Engineer: The target is the TRAM domain of ribosomal protein uS12 methylthiotransferase RimO from Acidothermus cellulolyticus.

Target sequence: RARLGETVDVLIDGVDDDRPDACYGYTEVQAVDVDGVTVLRDCSAARGALVRAEIVEIDGVDFLAAPVT

Starting nanobody: EVQLLESGGGEVQPGGSLRLSCAASGFTFSDHSLSWYRQAPGKQREWVSTINSYGGAHYAESVKGRFTISRDNAKNTLYLQMSSLRAEDTAVYYCAKYELIRDPGRRRPTLLPYWGQGTLVTVKP

Folding the sequences together gives this model.
Amino acid sequence: RARLGETVDVLIDGVDDDRPDACYGYTEVQAVDVDGVTVLRDCSAARGALVRAEIVEIDGVDFLAAPVT
Amino acid sequence: EVQLLESGGGEVQPGGSLRLSCAASGFTFSDHSLSWYRQAPGKQREWVSTINSYGGAHYAESVKGRFTISRDNAKNTLYLQMSSLRAEDTAVYYCAKYELIRDPGRRRPTLLPYWGQGTLVTVKP
């Protein structure tokens, strides 16, 4: 399973409705509509993009991540 | 509830140094990543640095090599050591924490930011 500090690929599915500077998506270990989501802060990537990101927090089934340079 | 209070700002000559502090309360400090942002007059707020709960640090390109983020989990305090300061570093500096809120009626969590009130850093010309 994903761990804090792990770099993962996130498949972007959209922008956060309340924060246009944030993206949401899924890692390989998250099944769509079954598991949680990954929220990337400081993200403007388009839907369908694969963004490498570091897991910076885990909150239940959801991940908070930051894009790596 | 969640409270973030920045301090340590002031006036400094070019090339000088300052250390900012952010006192945090209302959450389990050691479990969360924390960030510094800054906002110069007439500009958008911009990301400066993040430190993860395990201590990994990341920096905006404009401050790499000059700024060092750190945390003291025993004191619930976030720090930003700034050195080699330049006029373009003049800004109000904010510490920030993010929370994911999963409402029962929503399919996705909402990203909720918490900001301090900021501390002004002025680098004299």

Analyst: Nothing here is measured in a lab; structures and outcomes alike are computed predictions.

Engineer: With the start as the baseline, how would you describe the impact of S33Y/T110R on binding?

Analyst: Negative, the prediction says. In the binder's CDR1, Ser33 rests against target Val56 and hydrogen-bonds to target Glu57, while CDR3's Thr110 only grazes the target. The variant has no reliable pose. Tyrosine may fit poorly where serine sat, but the two edits cannot be separated.

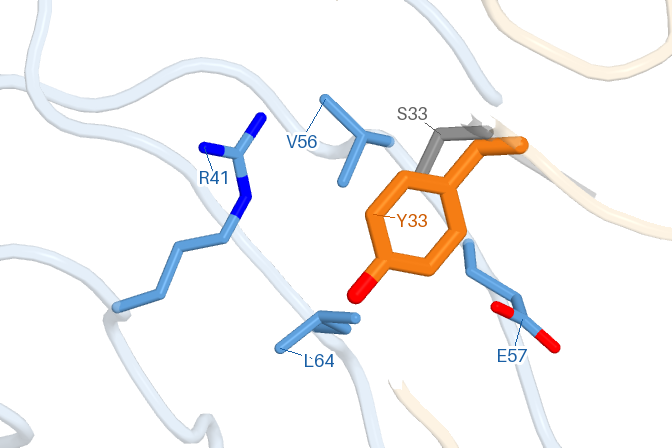
S33Y near target Val56 and Glu57, with the old side chain gray, the new one orange and target residues blue. Here and below, any dashes link polar atoms that lie close in one sampled model; the text follows the consensus of the predictions, so the two can differ.

Engineer: Would S33K/Y54R be a gain or a loss for binding?

Analyst: A predicted loss. Besides replacing Ser33, this removes CDR2's Tyr54, which lies against target Leu4 and Gly5 and hydrogen-bonds to target Glu54. The variant cannot be placed with confidence, so adding positive charge near the target's glutamates seems insufficient by itself.

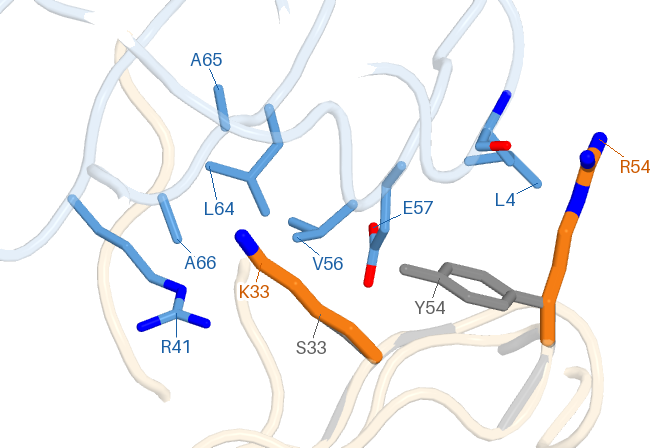
S33K/Y54R laid onto the earlier design's pose, near target Leu4, Val56 and Glu57.

Engineer: How does P109H/L111E look for binding?

Analyst: Poor; modelled binding deteriorates. In CDR3, Pro109 touches target Val37 and Asp62, and Leu111 nestles among target Arg19, Val39 and Arg41. Glutamate might seem to suit those arginines, but burying a charge against valine could be costly. No dependable pose is available to check that.

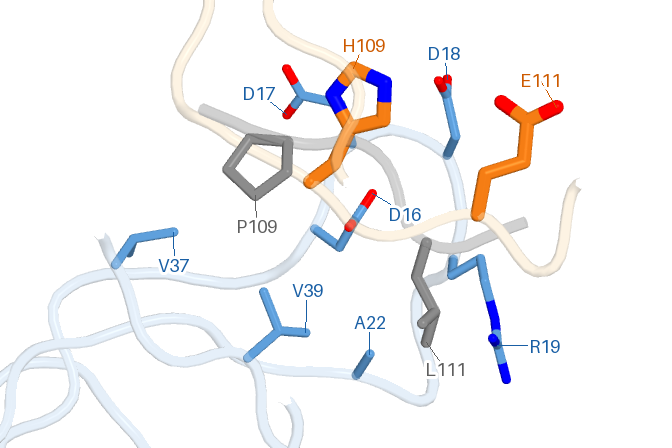
P109H/L111E beside target Arg19, Val37 and Val39.

Engineer: Does the R106P/L111P variant show enhanced affinity over the baseline?

Analyst: No, predicted affinity is diminished. The binder's Arg106 only brushes target Asp18, whereas its Leu111 is well packed. Proline restricts the backbone and lacks an amide hydrogen, so either edit could distort CDR3, though the new pose is uncertain.

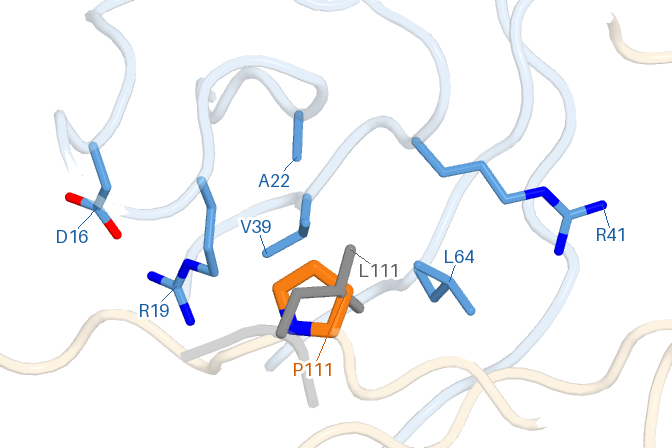
L111P beside target Arg19, Val39 and Arg41.

Engineer: State how R108Y/P113T alters the interaction with the target.

Analyst: The computed interaction is enhanced, and this becomes the baseline. The binder's Arg108 has a salt bridge to target Asp13 and contacts target Tyr24. Tyrosine there instead hydrogen-bonds to Asp13 and the target backbone at Asp13 and Gly14, while lying against Gly14 and Tyr24. At binder position 113, threonine turns packing against target Arg19 into a hydrogen bond. The binder's Arg106 and Arg107 also gain salt bridges to target Asp16 and Asp13, respectively. Either edit could be responsible.

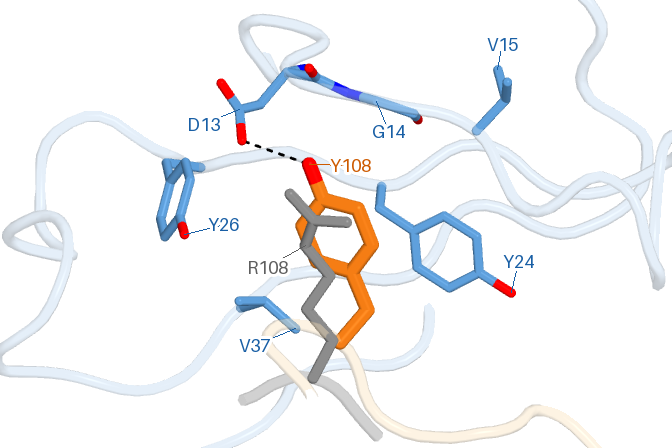
R108Y beside target Asp13, Gly14 and Tyr24.

Engineer: What impact does R107Y/Y108N have on binding?

Analyst: Negative, by the prediction. The binder's Tyr107 finds no steady replacement for arginine's salt bridge to target Asp13. Its Asn108 still touches target Tyr24 but loses the hydrogen bonds to target Asp13 and Gly14. Together the edits probably loosen CDR3's hold on that strand.

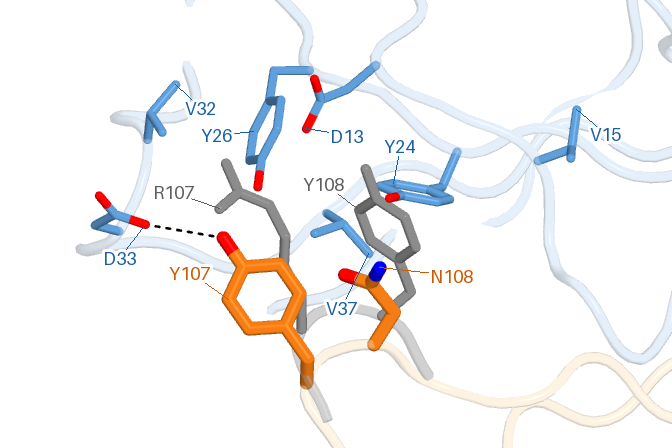
R107Y/Y108N near target Asp13, Tyr24 and Asp33.

Engineer: Would R102S/L112F be a gain or a loss?

Analyst: A loss is expected. CDR3's Arg102 forms a salt bridge with target Asp62, and the short, neutral serine makes no lasting contact. Binder residue 112 only skims target Arg19 as either leucine or phenylalanine. The missing charge pair is a plausible cause, though it is not isolated.

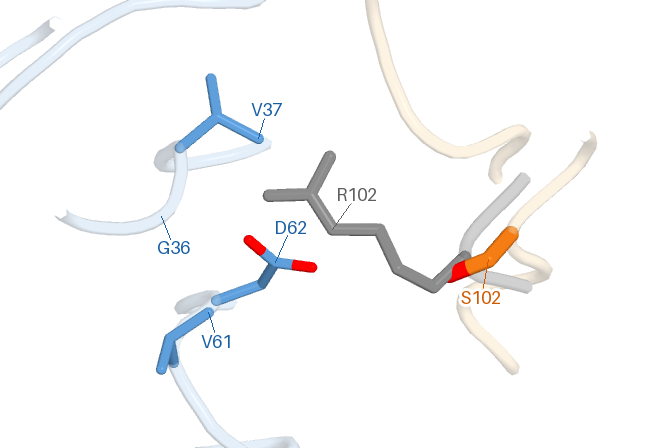
R102S near target Val37 and Asp62.

Engineer: How does L100V/L111W look?

Analyst: Very poor; predicted binding deteriorates sharply. Both binder leucines cover target Val39, and Leu111 also makes a backbone hydrogen bond to target Arg19. Valine shortens one side chain while tryptophan greatly enlarges the other. No trustworthy pose emerges, but this patch may need a particular shape as well as hydrophobicity.

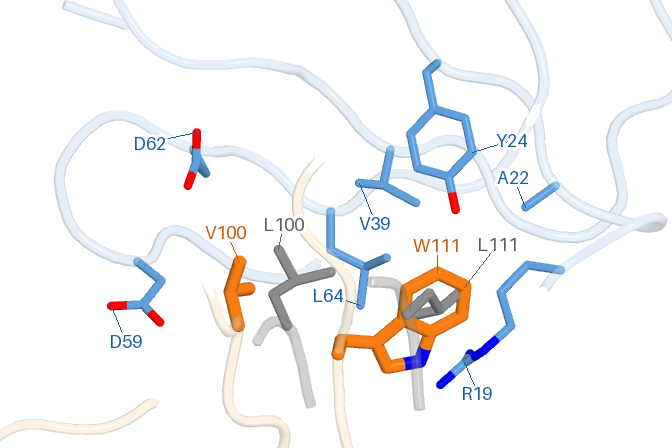
L100V/L111W beside target Arg19, Val39 and Leu64.

Engineer: Does P109D/L111I show enhanced affinity over the baseline?

Analyst: No, computed affinity is greatly diminished. The binder's Pro109 sits on target Val37 and Val39, a nonpolar surface that should suit aspartate badly. Isoleucine at binder position 111 branches closer to the backbone than leucine and may pack differently. With the pose unresolved, both explanations remain inferences.

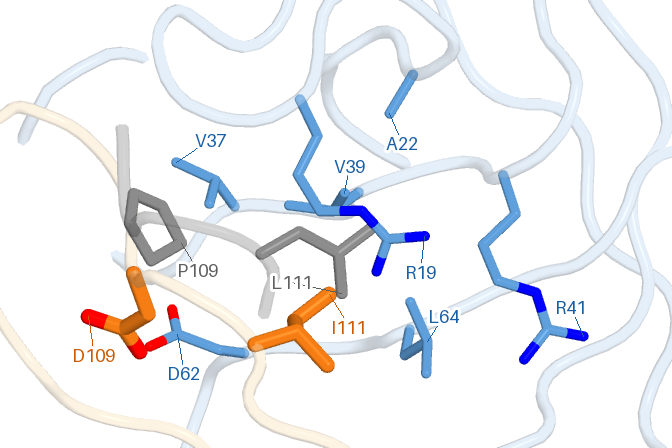
P109D/L111I beside target Val37, Val39 and Arg41.

Engineer: State how Y108H/T113D alters the interaction.

Analyst: It leaves the predicted interaction about the same, so the baseline stays. The binder's His108 gives up tyrosine's hydrogen bonds but lies against target Asp16 and Tyr24. Its Asp113 makes a salt bridge to target Arg19 in place of a hydrogen bond. The edits may offset each other, or each may matter little.

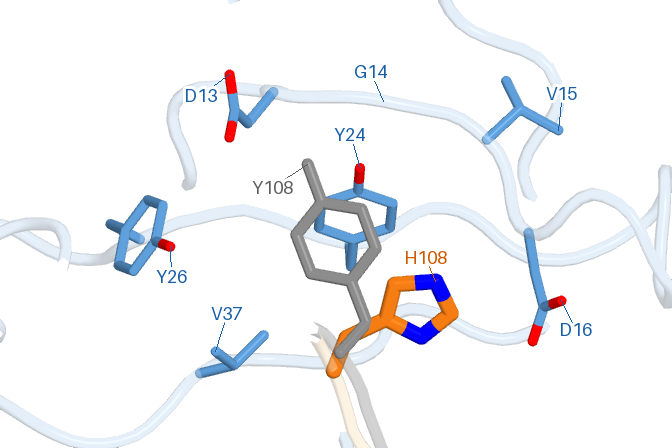
Y108H beside target Asp13, Asp16 and Tyr24.

Engineer: How would you describe the impact of S33Y/T113D?

Analyst: Negative, as modelled. The binder's Tyr33 touches target Leu4 and Glu57 without serine's hydrogen bonds, and its Asp113 pairs with target Arg19 and Arg41. The pose shifts, breaking hydrogen bonds from binder Tyr37 to target Asp42 and from binder Thr50 to target Arg41. Since T113D is tolerated in the previous pairing, suspicion falls on the tyrosine, without proof.

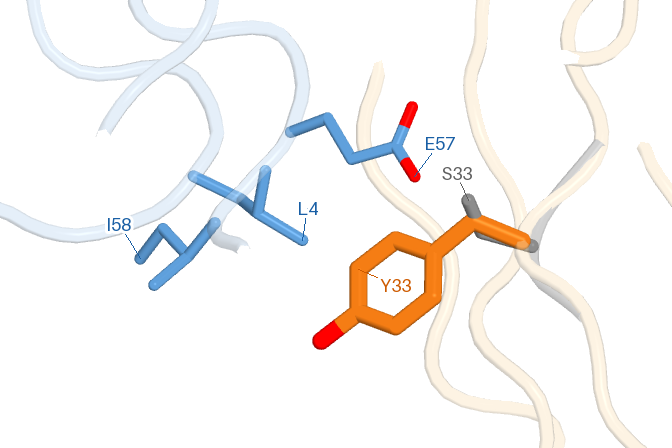
S33Y near target Leu4 and Glu57, with the old binder laid onto the new pose.

Engineer: Would D31S/Y108H be a gain or a loss?

Analyst: Neither one is predicted, and the baseline holds. CDR1's Asp31 scarcely reaches target Glu57, and serine has no stable contact. The binder's His108 again rests on target Asp16 and Tyr24. Two level results with histidine suggest that a ring here may matter more than tyrosine's hydrogen bonds.

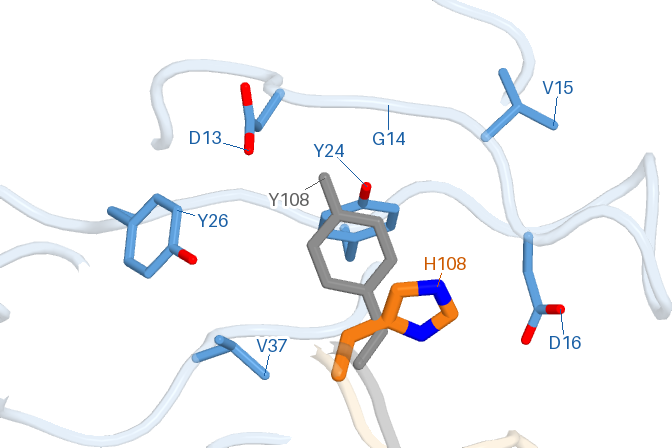
Y108H near target Gly14, Asp16 and Tyr24.

Engineer: How does N52A/R106K look?

Analyst: Unremarkable, with modelled binding about unchanged, so neither edit is kept. CDR2's Asn52 makes only glancing contacts in this baseline. Alanine there settles against target Val56, and neighbouring binder Ser53 gains hydrogen bonds to that valine's backbone. The binder's Lys106 loses arginine's salt bridge to target Asp16, which appears either dispensable or compensated.

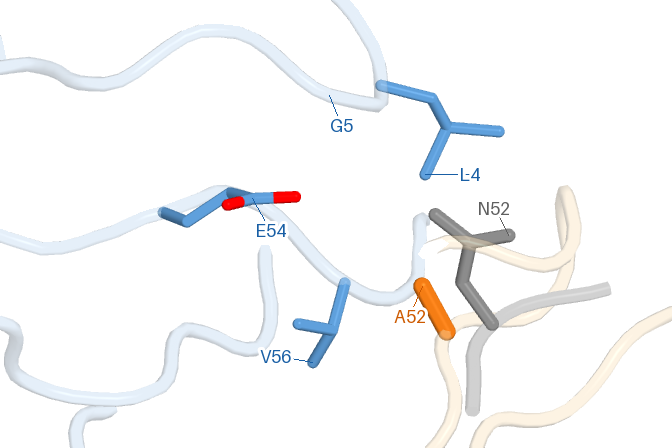
N52A beside target Glu54 and Val56.

Engineer: Does S33H/H58R show enhanced affinity over the baseline?

Analyst: Yes, predicted affinity is greatly enhanced, making this the new baseline. The binder's His33 keeps serine's contacts with target Val56 and Glu57, adds a hydrogen bond to target Arg41 and reaches target Leu64. Its compact polar ring seems to combine packing and hydrogen bonding in a way tyrosine does not. In CDR2, Arg58 replaces a barely engaged histidine and forms a salt bridge with target Glu54. Binder Ser35 also gains a hydrogen bond to target Arg41. The credit belongs to the two edits as a pair.

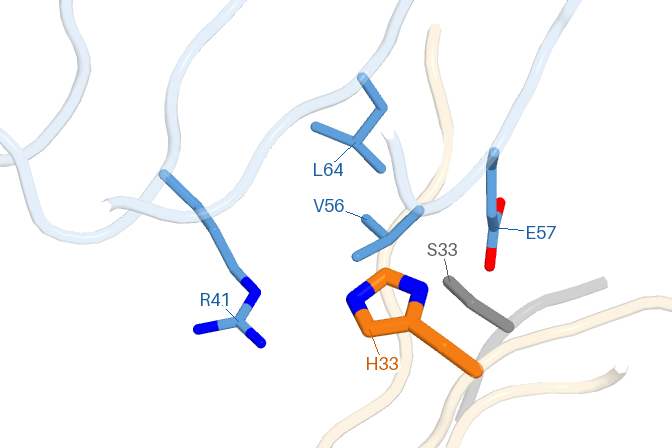
S33H among target Arg41, Val56, Glu57 and Leu64.

Engineer: State how H32K/Y54L alters the interaction.

Analyst: The modelled interaction is enhanced, and both edits join the baseline. The binder's Lys32 stays against target Glu57 and its Leu54 against target Leu4, but each loses its predecessor's hydrogen bonding. Meanwhile, binder Asn52 hydrogen-bonds to target Glu54, and binder Arg58 lies along that glutamate and bonds to target Thr7. The edited residues' own contacts do not explain the gain; their neighbours may simply sit better.

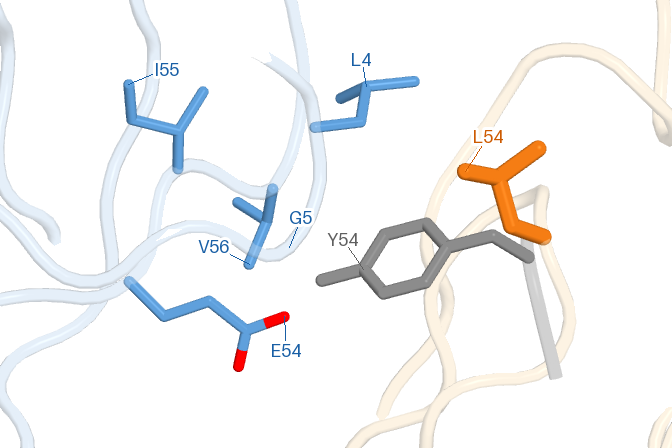
Y54L beside target Leu4, Gly5 and Glu54.

Engineer: What is the impact of Y98N/T113N?

Analyst: Negative, according to the prediction. CDR3's Tyr98 leans on target Arg41, whereas the smaller asparagine touches target Leu64 instead. The binder's Asn113 loses threonine's hydrogen bond to target Arg19, and its Leu111 stops packing there too. Reduced contact with both target arginines may account for the decline.

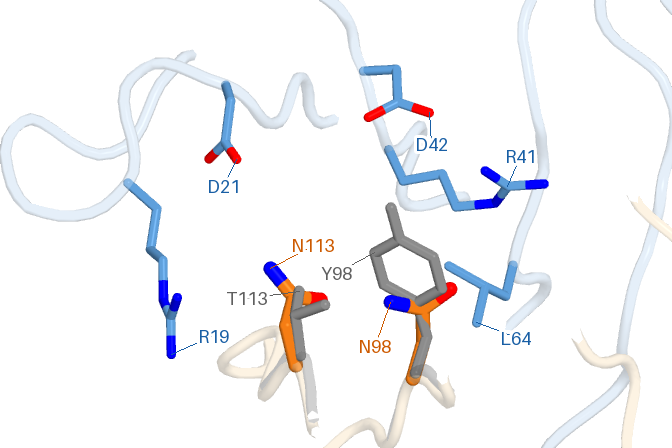
Y98N/T113N near target Arg19, Arg41 and Leu64.

Engineer: Would H33I/R102I be a gain or a loss?

Analyst: A large predicted loss. Isoleucine's side chain can reproduce neither binder His33's hydrogen bonds to target Arg41 and Glu57 nor binder Arg102's salt bridge to target Asp62. No convincing pose is found, plausibly because separate polar anchors disappear together.

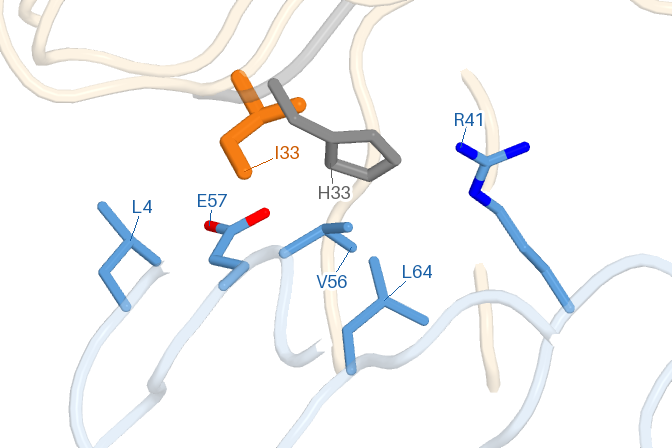
H33I among target Arg41, Val56 and Glu57.

Engineer: Which design comes out best overall?

Analyst: The one carrying R108Y/P113T, S33H/H58R and H32K/Y54L. It has a confidently modelled interface and is predicted to bind far better than the start.

Its sequence: EVQLLESGGGEVQPGGSLRLSCAASGFTFSDKHLSWYRQAPGKQREWVSTINSLGGARYAESVKGRFTISRDNAKNTLYLQMSSLRAEDTAVYYCAKYELIRDPGRRYPTLLTYWGQGTLVTVKP

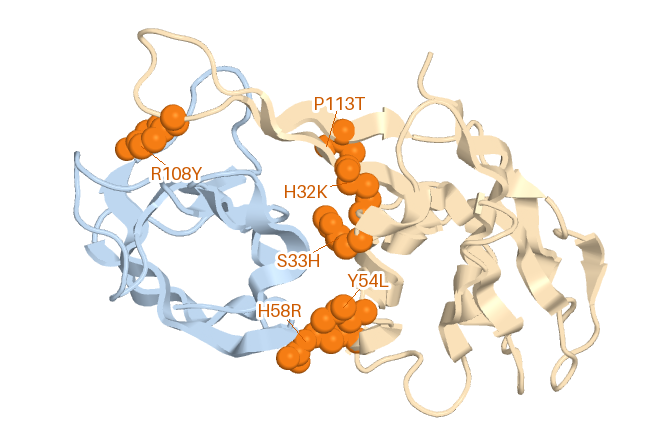
The whole final complex, with the target pale blue, the binder pale orange and side chains that differ from the start as orange spheres.

Engineer: What does this target want from a binder?

Analyst: Along the target strand bearing Glu54, Val56 and Glu57, the predictions favor histidine at binder position 33 for packing and hydrogen bonds, together with arginine at 58 for a salt bridge. Lysine at 32 and leucine at 54 are favored as a pair. The binder's Ser35, Thr50 and Tyr98 surround target Arg41, and its framework Tyr37 bonds to target Asp42.

In CDR3, they favor keeping Leu100, Pro109 and Leu111 over the target's nonpolar patch of Val37, Val39 and Leu64. Around it, they favor binder arginines at 102 and 107 for target Asp62 and Asp13, a ring at 108 against target Tyr24, and threonine or possibly aspartate at 113 for target Arg19.

They disfavor variants that replace binder Leu111, even with isoleucine, remove those arginines, put asparagine at 98 or 108, or put tyrosine, lysine or isoleucine at 33. Because every trial changes two residues, each single-position preference remains an inference.